Mutations in an antibody Fv directed at LYR motif-containing protein 2

Target, LYR motif-containing protein 2 from Zygoptera: MAGKITPTLSLKQFMMRKQVLGLYRSILRTIREVPGEKNKKELKDWVRADFRSNMHVIDENAVKVLLQHGKTFQEELRRSLSMSR

Starting Fv: VH: EVKLLESGGGLVQPGGSLKLSCAASGFTINEHPMNWVRQAPGKGLEWIGEIYQQGIMINYTPSLKDKFIISRDNAKNTLYLQMIKVRSEDTALYYCVRLTLSTRSLDSWGQGTLVTVSA VL: QAVVTQESALTTSPGETVTLTCRSSTGAITEDNGANWVQEKPDHLFTGLIGGTSNRLPGVPARFSGSLIGDKAALTITGAQTEDEAIYFCALPRLPGIVFGGGTKLTVL

Predicted complex (target, then binder):
């Protein structure tokens, strides 16, 4: 059962959190295309740990750095997957 | 026993090219992310780039992206770093480093190979 | 962009306990960041000590331990020995990349 949401986030912080969650889900979908179940599991576990470690970051500049870092990872992964097909 | 042995360093002129090797034993190099790291004289450690297991992806420090090429030969169990148009600031000891994803551990380091760039 | 900061130098004596710390500019270091500690000994020989923030790597003496102290990762040497005189680097493996600290020179007198 979902708990109450405390209104402590600004609109900008709320929108950035939605971007983080969207990126996280998008990365997990991309990892599904990785060959090998061991490789998929290890990458999924890494990404989940990275999300857990960063999920409470609220500084806007730090969040932007982390978003760009995740986008870079996904872009390189997508490129490599398209080349190996 | 897991071991990494770098080779191929030496004296090279500015603008030249050099290819470094990292021979792995005790594990299959294709099953781990592998990294190149360097240390210039009197300096700290600088990450150069990585190649993930199965060649899933290759990433570089942005300023080095067009200067260095990471590759792997699975039959020889060997990682490579191709250096292009080297400059004096590329003088450093170059290390290969294994990452184990499940433990987030940089658990094996080679002894390094020295690249000296001088006229 | 992320910066990892360490003490530049620390001095201890044989038998003493010393703690080195590591902090990240992007926020608190957690177990999930998987902080690493790497020892550099003379002739530029690197040995991994701690991975995953708190996991002692195989073959590493039990006097080395990794932990969290507040927002920082910590390497503790319990009962320092003269051969522990070295430079100790903190590293945060990321996807992509590895962020290294500047290293702490530990002197054992």
């Amino acid at each position: 059962m979902a708990g109450k949401i405390t209104p402590t986030l600004s609109l900008k912080q709320f929108m950035m959190r939605k971007q983080v969650l969207g990126l996280y889900r998008s990365i997990l979908r991309t990892i599904r295309e990785v060959p090998g179940e061991k490789n998929k599991k290890e990458l999924k576990d890494w990404v989940r740990a990275d999300f857990r470690s960063n999920m409470h970051v609220i500084d806007e500049n730090a969040v932007k750095v982390l978003l760009q870092h995740g986008k870079t990872f996904q872009e390189e992964l997508r490129r490599s997957l398209s080349m190996s097909r | 026993e897991v071991k990494l042995l770098e080779s191929g360093g030496g004296l090279v002129q500015p603008g030249g090219s050099l290819k470094l090797s990292c021979a792995a034993s005790g594990f299959t190099i294709n099953e781990h992310p592998m990294n190149w790291v360097r240390q210039a004289p009197g300096k700290g450690l600088e990450w150069i780039g990585e190649i993930y297991q199965q060649g899933i992806m290759i990433n570089y420090t942005p300023s080095l992206k067009d200067k260095f090429i990471i590759s792997r030969d699975n039959a020889k169990n060997t990682l490579y770093l191709q250096m292009i148009k080297v400059r004096s600031e590329d003088t450093a000891l170059y290390y290969c480093v294994r990452l184990t994803l499940s433990t987030r551990s940089l658990d094996s380091w080679g002894q390094g190979t020295l690249v000296t760039v001088s006229a | 962009q992320a910066v990892v900061t360490q003490e530049s130098a620390l001095t201890t004596s044989p038998g003493e306990t010393v703690t080195l710390t590591c902090r990240s500019s992007t926020g608190a270091i957690t177990e999930d960041n998987g902080a690493n500690w790497v020892q550099e000994k003379p002739d530029h020989l690197f040995t991994g000590l701690i991975g995953g923030t708190s996991n002692r790597l195989p073959g590493v003496p039990a006097r080395f331990s990794g932990s969290l102290i507040g927002d920082k990762a910590a390497l503790t040497i319990t009962g320092a020995q003269t051969e522990d005189e070295a430079i100790y680097f903190c590293a945060l493996p990321r996807l992509p990349g590895i962020v290294f600290g500047g290293g702490t020179k530990l002197t054992v007198l």

The site is mostly helical, with target Trp46, Leu43, Phe73 and Leu77 flanked by polar residues. Binder residues are marked HC (heavy chain) or LC (light chain) and numbered sequentially along each chain; unmarked residues belong to the target. All structures and binding outcomes are computational estimates, and none has been measured. Each mutant is made from and compared with the best so far, called the working design, and its mutations are discarded unless stated otherwise.

Mutant 1. HC p.Leu101Ile with LC p.Leu95Arg scores far below the starting Fv. Both leucines, in the CDR3 loops, originally pack against Trp46, and LC Leu95 also meets Phe73. The mutant has no reliable pose, but a charge between these aromatic rings is plausibly costly.

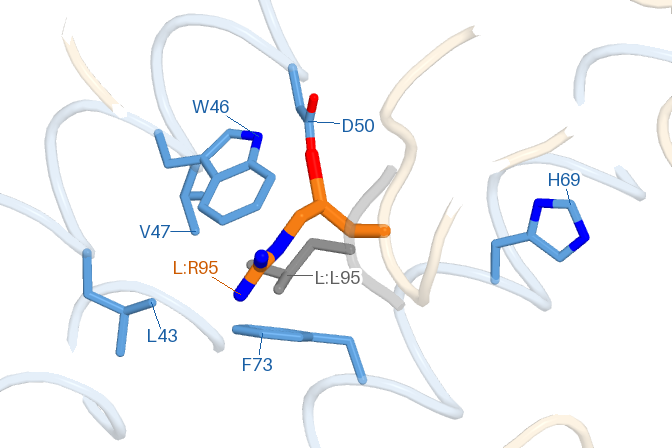
LC p.Leu95Arg near Trp46, His69 and Phe73, with the old side chain gray, the new one orange and target residues blue. Dashes in these pictures mark polar contacts in a single prediction; the discussion ignores those that don't recur across predictions.

Mutant 2. HC p.Gly55Ile, HC p.Ile58Phe and LC p.Pro93Leu are strongly disfavored by the calculation. LC Pro93 rests on Trp46, whereas the two CDR-H2 positions make little or no contact. No dependable pose emerges. Replacing glycine and proline may reshape their loops.

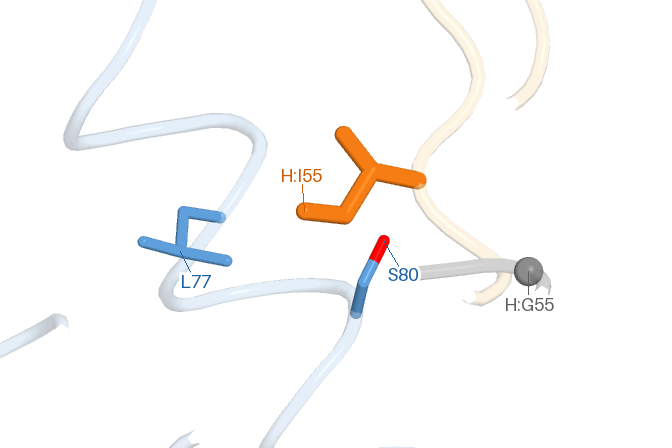
HC p.Gly55Ile near Leu77 and Ser80, overlaid on the working design's pose.

Mutant 3. With LC p.Asp32Glu and LC p.Arg94Phe, predicted binding is greatly reduced. LC Asp32 in CDR-L1 forms a salt bridge with Arg52, and LC Arg94 lies against His69. Glutamate keeps the charge but lengthens its reach, while phenylalanine removes a charge. The mutant's placement is uncertain, and either could be responsible.

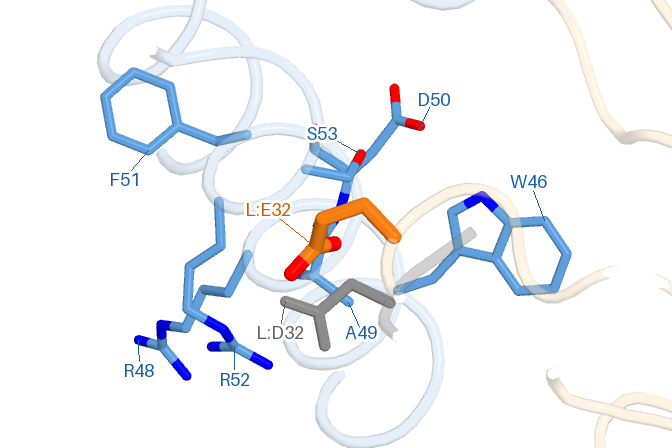
LC p.Asp32Glu near Ala49, Arg52 and Ser53, overlaid on the working design's pose.

Mutant 4. HC p.Gly55Ala with LC p.Pro93Val is far inferior by the score, and cannot be placed with confidence. These smaller replacements fare as poorly as those in mutant 2, suggesting that backbone geometry matters at one or both positions, perhaps in holding LC Pro93 against Trp46.

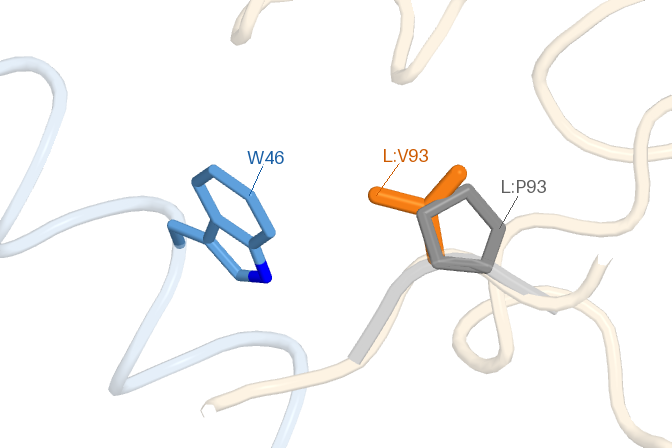
LC p.Pro93Val beside Trp46.

Mutant 5. HC p.Tyr52Trp and LC p.Thr26Arg are expected to hurt considerably. HC Tyr52 packs against Leu43, while LC Thr26 only grazes Val57 and Ala62. Both replacements are larger and might crowd the interface, though no trustworthy pose is available to show it.

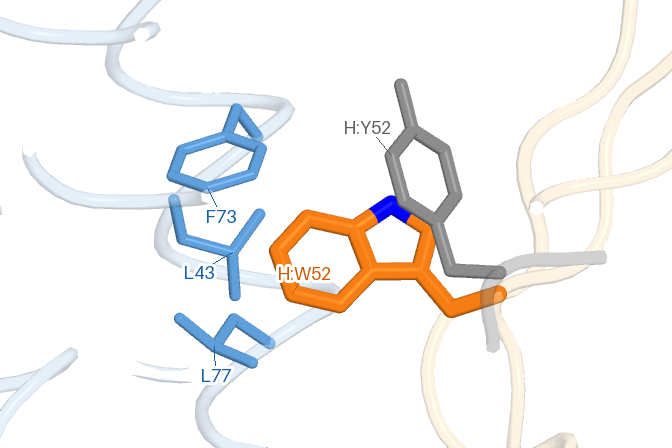
HC p.Tyr52Trp near Leu43, Phe73 and Leu77, overlaid on the working design's pose.

Mutant 6. HC p.Gly55Asp, HC p.Ile56Val and LC p.Arg94His together score below the working design. Valine trims HC Ile56, which contacts Val34, Asn39 and Leu43, and histidine shortens the side chain facing His69. With the pose unresolved, the loss cannot be assigned.

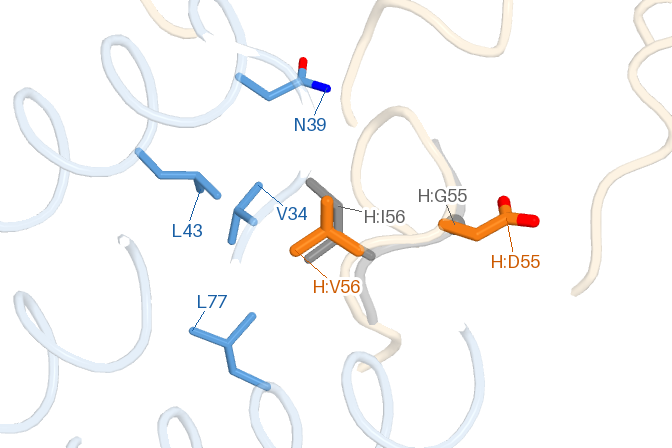
HC p.Ile56Val and HC p.Gly55Asp near Val34, Asn39, Leu43 and Leu77.

Mutant 7. For HC p.Ile56Asp, HC p.Leu101Ile and LC p.Leu95Ile, predicted binding falls sharply. No convincing pose is found. Aspartate brings charge to a position facing nonpolar Val34 and Leu43, a likely liability, and the isoleucines alter the shape of two side chains touching Trp46.

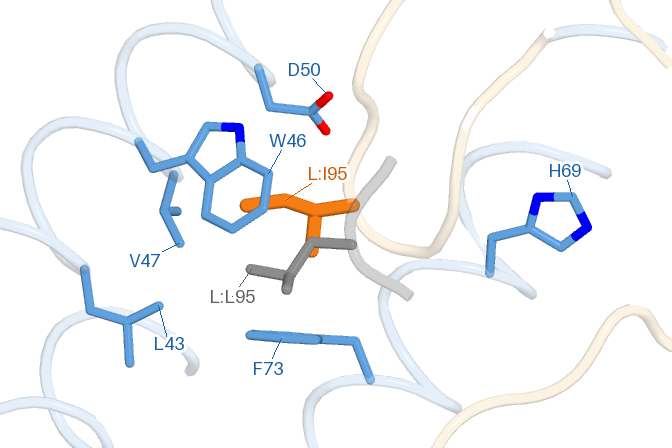
LC p.Leu95Ile near Trp46, His69 and Phe73.

Mutant 8. HC p.Tyr52Phe with HC p.Leu101Val is strongly favored by the calculation and becomes the working design. HC Phe52 retains the contact with Leu43, HC Val101 retains those with Glu42 and Trp46, and HC Gln54 gains a hydrogen bond to Asn39. Removing a hydroxyl beside a nonpolar residue may help, but such similar contacts do not fully explain so large a gain.

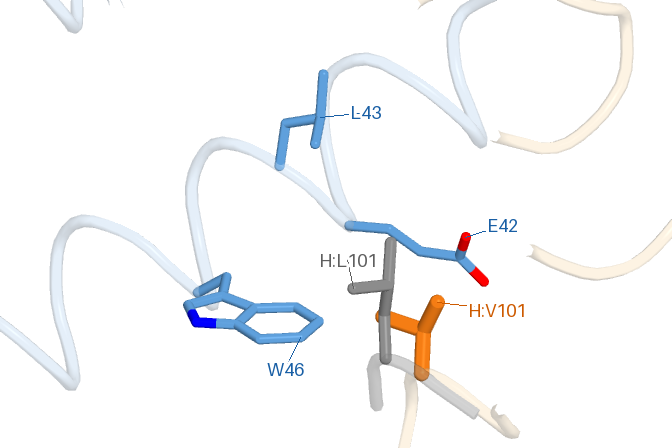
HC p.Leu101Val beside Glu42, Leu43 and Trp46.

Mutant 9. HC p.Gln54Arg, HC p.Ile56Phe and HC p.Leu99Ile score far below the new working design. HC Arg54 still hydrogen-bonds to Asn39 but sits close to Lys38, where like charges probably repel. HC Phe56 exchanges a Pro35 contact for Leu43, and HC Ile99 stays on Trp46. HC Gln53 also loses its hydrogen bond to Asn39.

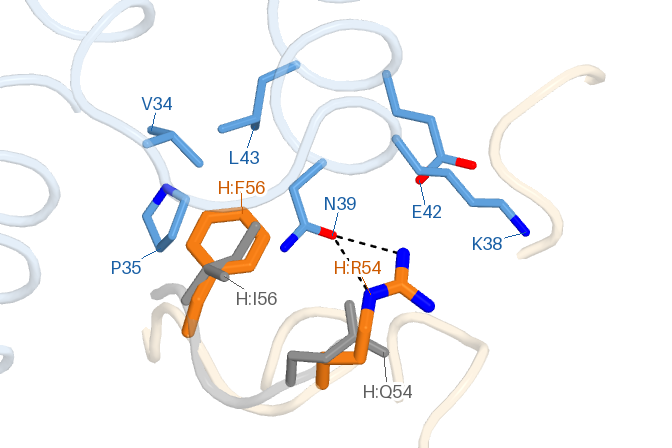
HC p.Ile56Phe and HC p.Gln54Arg near Val34, Pro35, Lys38, Asn39 and Leu43.

Mutant 10. LC p.Asn33Asp with LC p.Leu95Tyr is much inferior by the score. LC Asn33 hydrogen-bonds to Ser53, and an acid there might be repelled by nearby Asp50. Tyrosine may fit poorly where LC Leu95 meets Trp46 and Phe73. Both ideas are tentative, since the pose is unreliable.

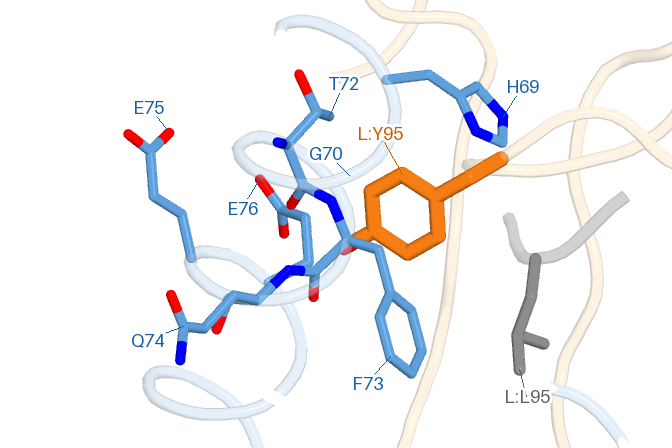
LC p.Leu95Tyr near His69, Phe73 and Glu76, overlaid on the working design's pose.

Mutant 11. HC p.Ile58Asn, LC p.Gly27Ser and LC p.Asn33Ile are disfavored by the calculation. HC position 58 loses its backbone hydrogen bond to Ser80, LC Ile33 merely packs against Ser53 where asparagine bonded, and LC Thr26 leaves Leu66. New contacts, a hydrogen bond from LC Ser27 to Asn54 and packing of HC Ile56 on Leu43, apparently do not compensate.

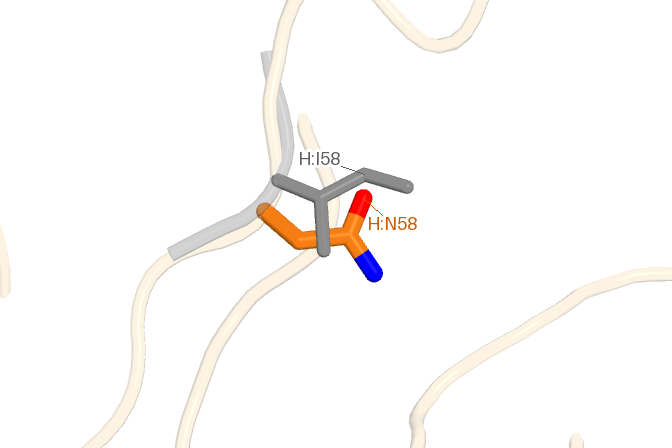
HC p.Ile58Asn, with no target residue near enough to draw.

Mutant 12. With HC p.Gln53Leu, HC p.Gln54Asn and HC p.Ile58Asn, predicted binding is essentially unchanged, and the working design stands. HC Leu53 trades hydrogen bonds to Asn39 and Glu42 for packing on Asn39 and Leu43. Both new asparagines lack steady contacts, so bonds to Asn39 and Ser80 disappear. HC Ile56 leaves Val34 and Asn39, while HC Met57 reaches Glu76. The new packing may offset these losses.

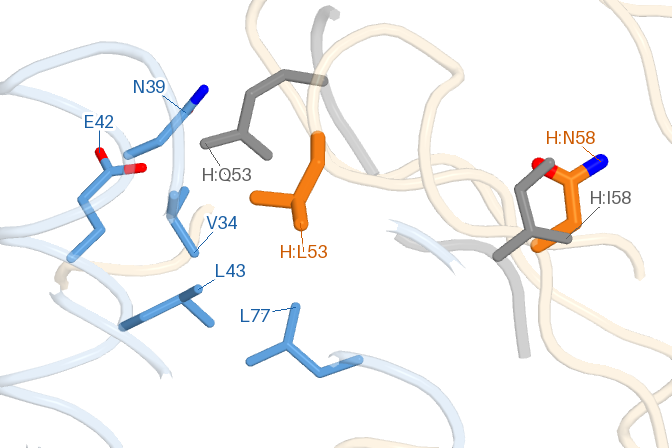
HC p.Gln53Leu and HC p.Ile58Asn, with Val34, Asn39, Glu42, Leu43 and Leu77.

Mutant 13. HC p.Arg104Tyr, LC p.Ala28Thr and LC p.Leu95Thr are expected to hurt greatly, and yield no credible pose. HC Arg104 in CDR-H3 packs on Trp46, hydrogen-bonds to its backbone and pairs with Asp50; tyrosine cannot supply that salt bridge. Threonine also shrinks the nonpolar surface of LC position 95, while LC Ala28 has no steady contact to lose.

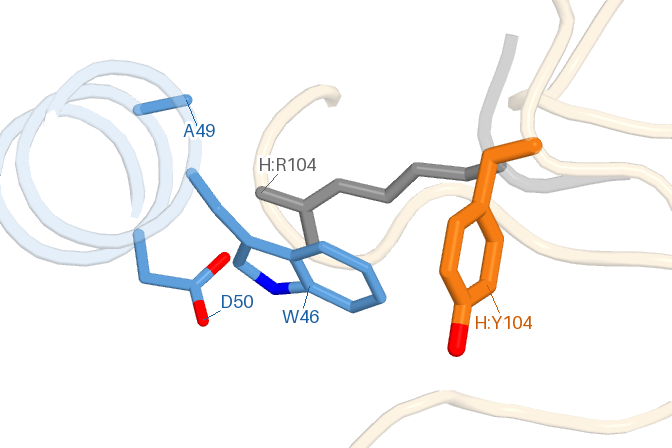
HC p.Arg104Tyr near Trp46, Ala49 and Asp50, overlaid on the working design's pose.

Mutant 14. HC p.Arg104Ser with LC p.Asn33Leu scores far below the working design. Serine lacks the charge and reach to pair with Asp50, and the leucine side chain cannot hydrogen-bond to Ser53. The pose is indeterminate, but this second decline without HC Arg104 suggests that the arginine matters.

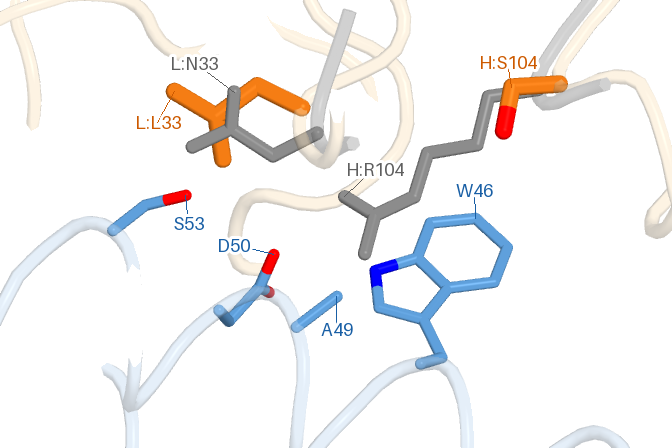
HC p.Arg104Ser and LC p.Asn33Leu near Trp46, Asp50 and Ser53, overlaid on the working design's pose.

Mutant 15. With HC p.Gln53Leu, HC p.Val101Leu and LC p.Asn33Ser, predicted binding is improved, and all three mutations are kept. HC Leu53 gives up hydrogen bonds to pack on Val34, Asn39 and Leu43, covering residues that HC Phe52 and HC Ile56 now leave. HC Ile56 instead packs on Ser80 and bonds to it through the backbone, and HC Met57 gains Glu76. The restored HC Leu101 still contacts Glu42 and Trp46, while LC Ser33 only brushes Ser53, so that hydrogen bond appears dispensable. The CDR-H2 repacking may explain the gain, although no mutation is tested alone.

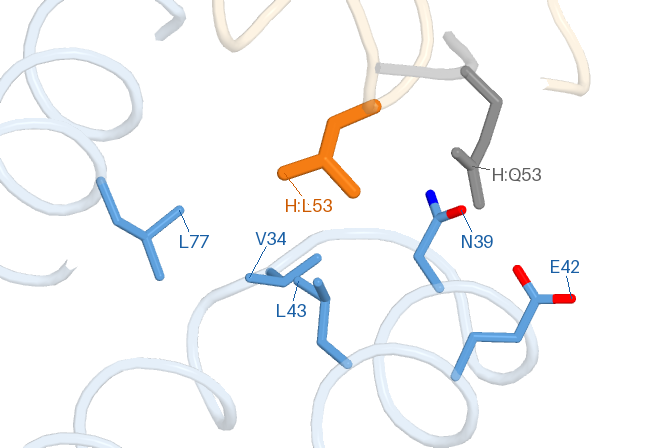
HC p.Gln53Leu among Val34, Asn39, Glu42, Leu43 and Leu77.

Mutant 15 is the best design overall, with a confidently modelled interface and a score far above the starting Fv. Its net mutations are HC p.Tyr52Phe, HC p.Gln53Leu and LC p.Asn33Ser.

Final Fv: VH: EVKLLESGGGLVQPGGSLKLSCAASGFTINEHPMNWVRQAPGKGLEWIGEIFLQGIMINYTPSLKDKFIISRDNAKNTLYLQMIKVRSEDTALYYCVRLTLSTRSLDSWGQGTLVTVSA VL: QAVVTQESALTTSPGETVTLTCRSSTGAITEDSGANWVQEKPDHLFTGLIGGTSNRLPGVPARFSGSLIGDKAALTITGAQTEDEAIYFCALPRLPGIVFGGGTKLTVL

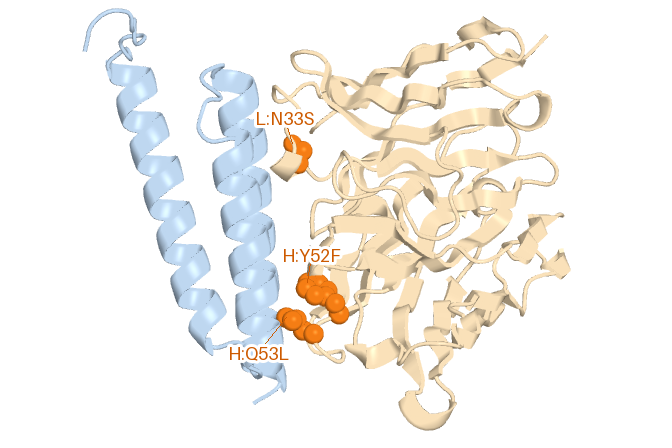
The final complex, with the target pale blue, the binder pale orange and side chains that differ from the start as orange spheres.

The predictions favor a binder that surrounds Trp46 with compact nonpolar side chains: HC Leu99, leucine or valine at HC position 101, LC Pro93 and LC Leu95. HC Arg104 and LC Asp32 supply opposite charges for Asp50 and Arg52, while LC Arg94 and LC Pro96 meet His69. In CDR-H2, the favored arrangement has phenylalanine at position 52, leucine at 53 against Val34 and Leu43, and neutral glutamine at 54 bonding to Asn39. HC Ile56 lies against Pro35 and Ser80, and HC Met57 against Phe73 and Leu77. A small, neutral polar residue suits LC position 33.

The calculations argue against positive charge near Lys38, charge at nonpolar contacts, and replacing HC Gly55, HC Arg104, LC Pro93 or LC Leu95. Because every mutant combines several mutations, these preferences remain inferences.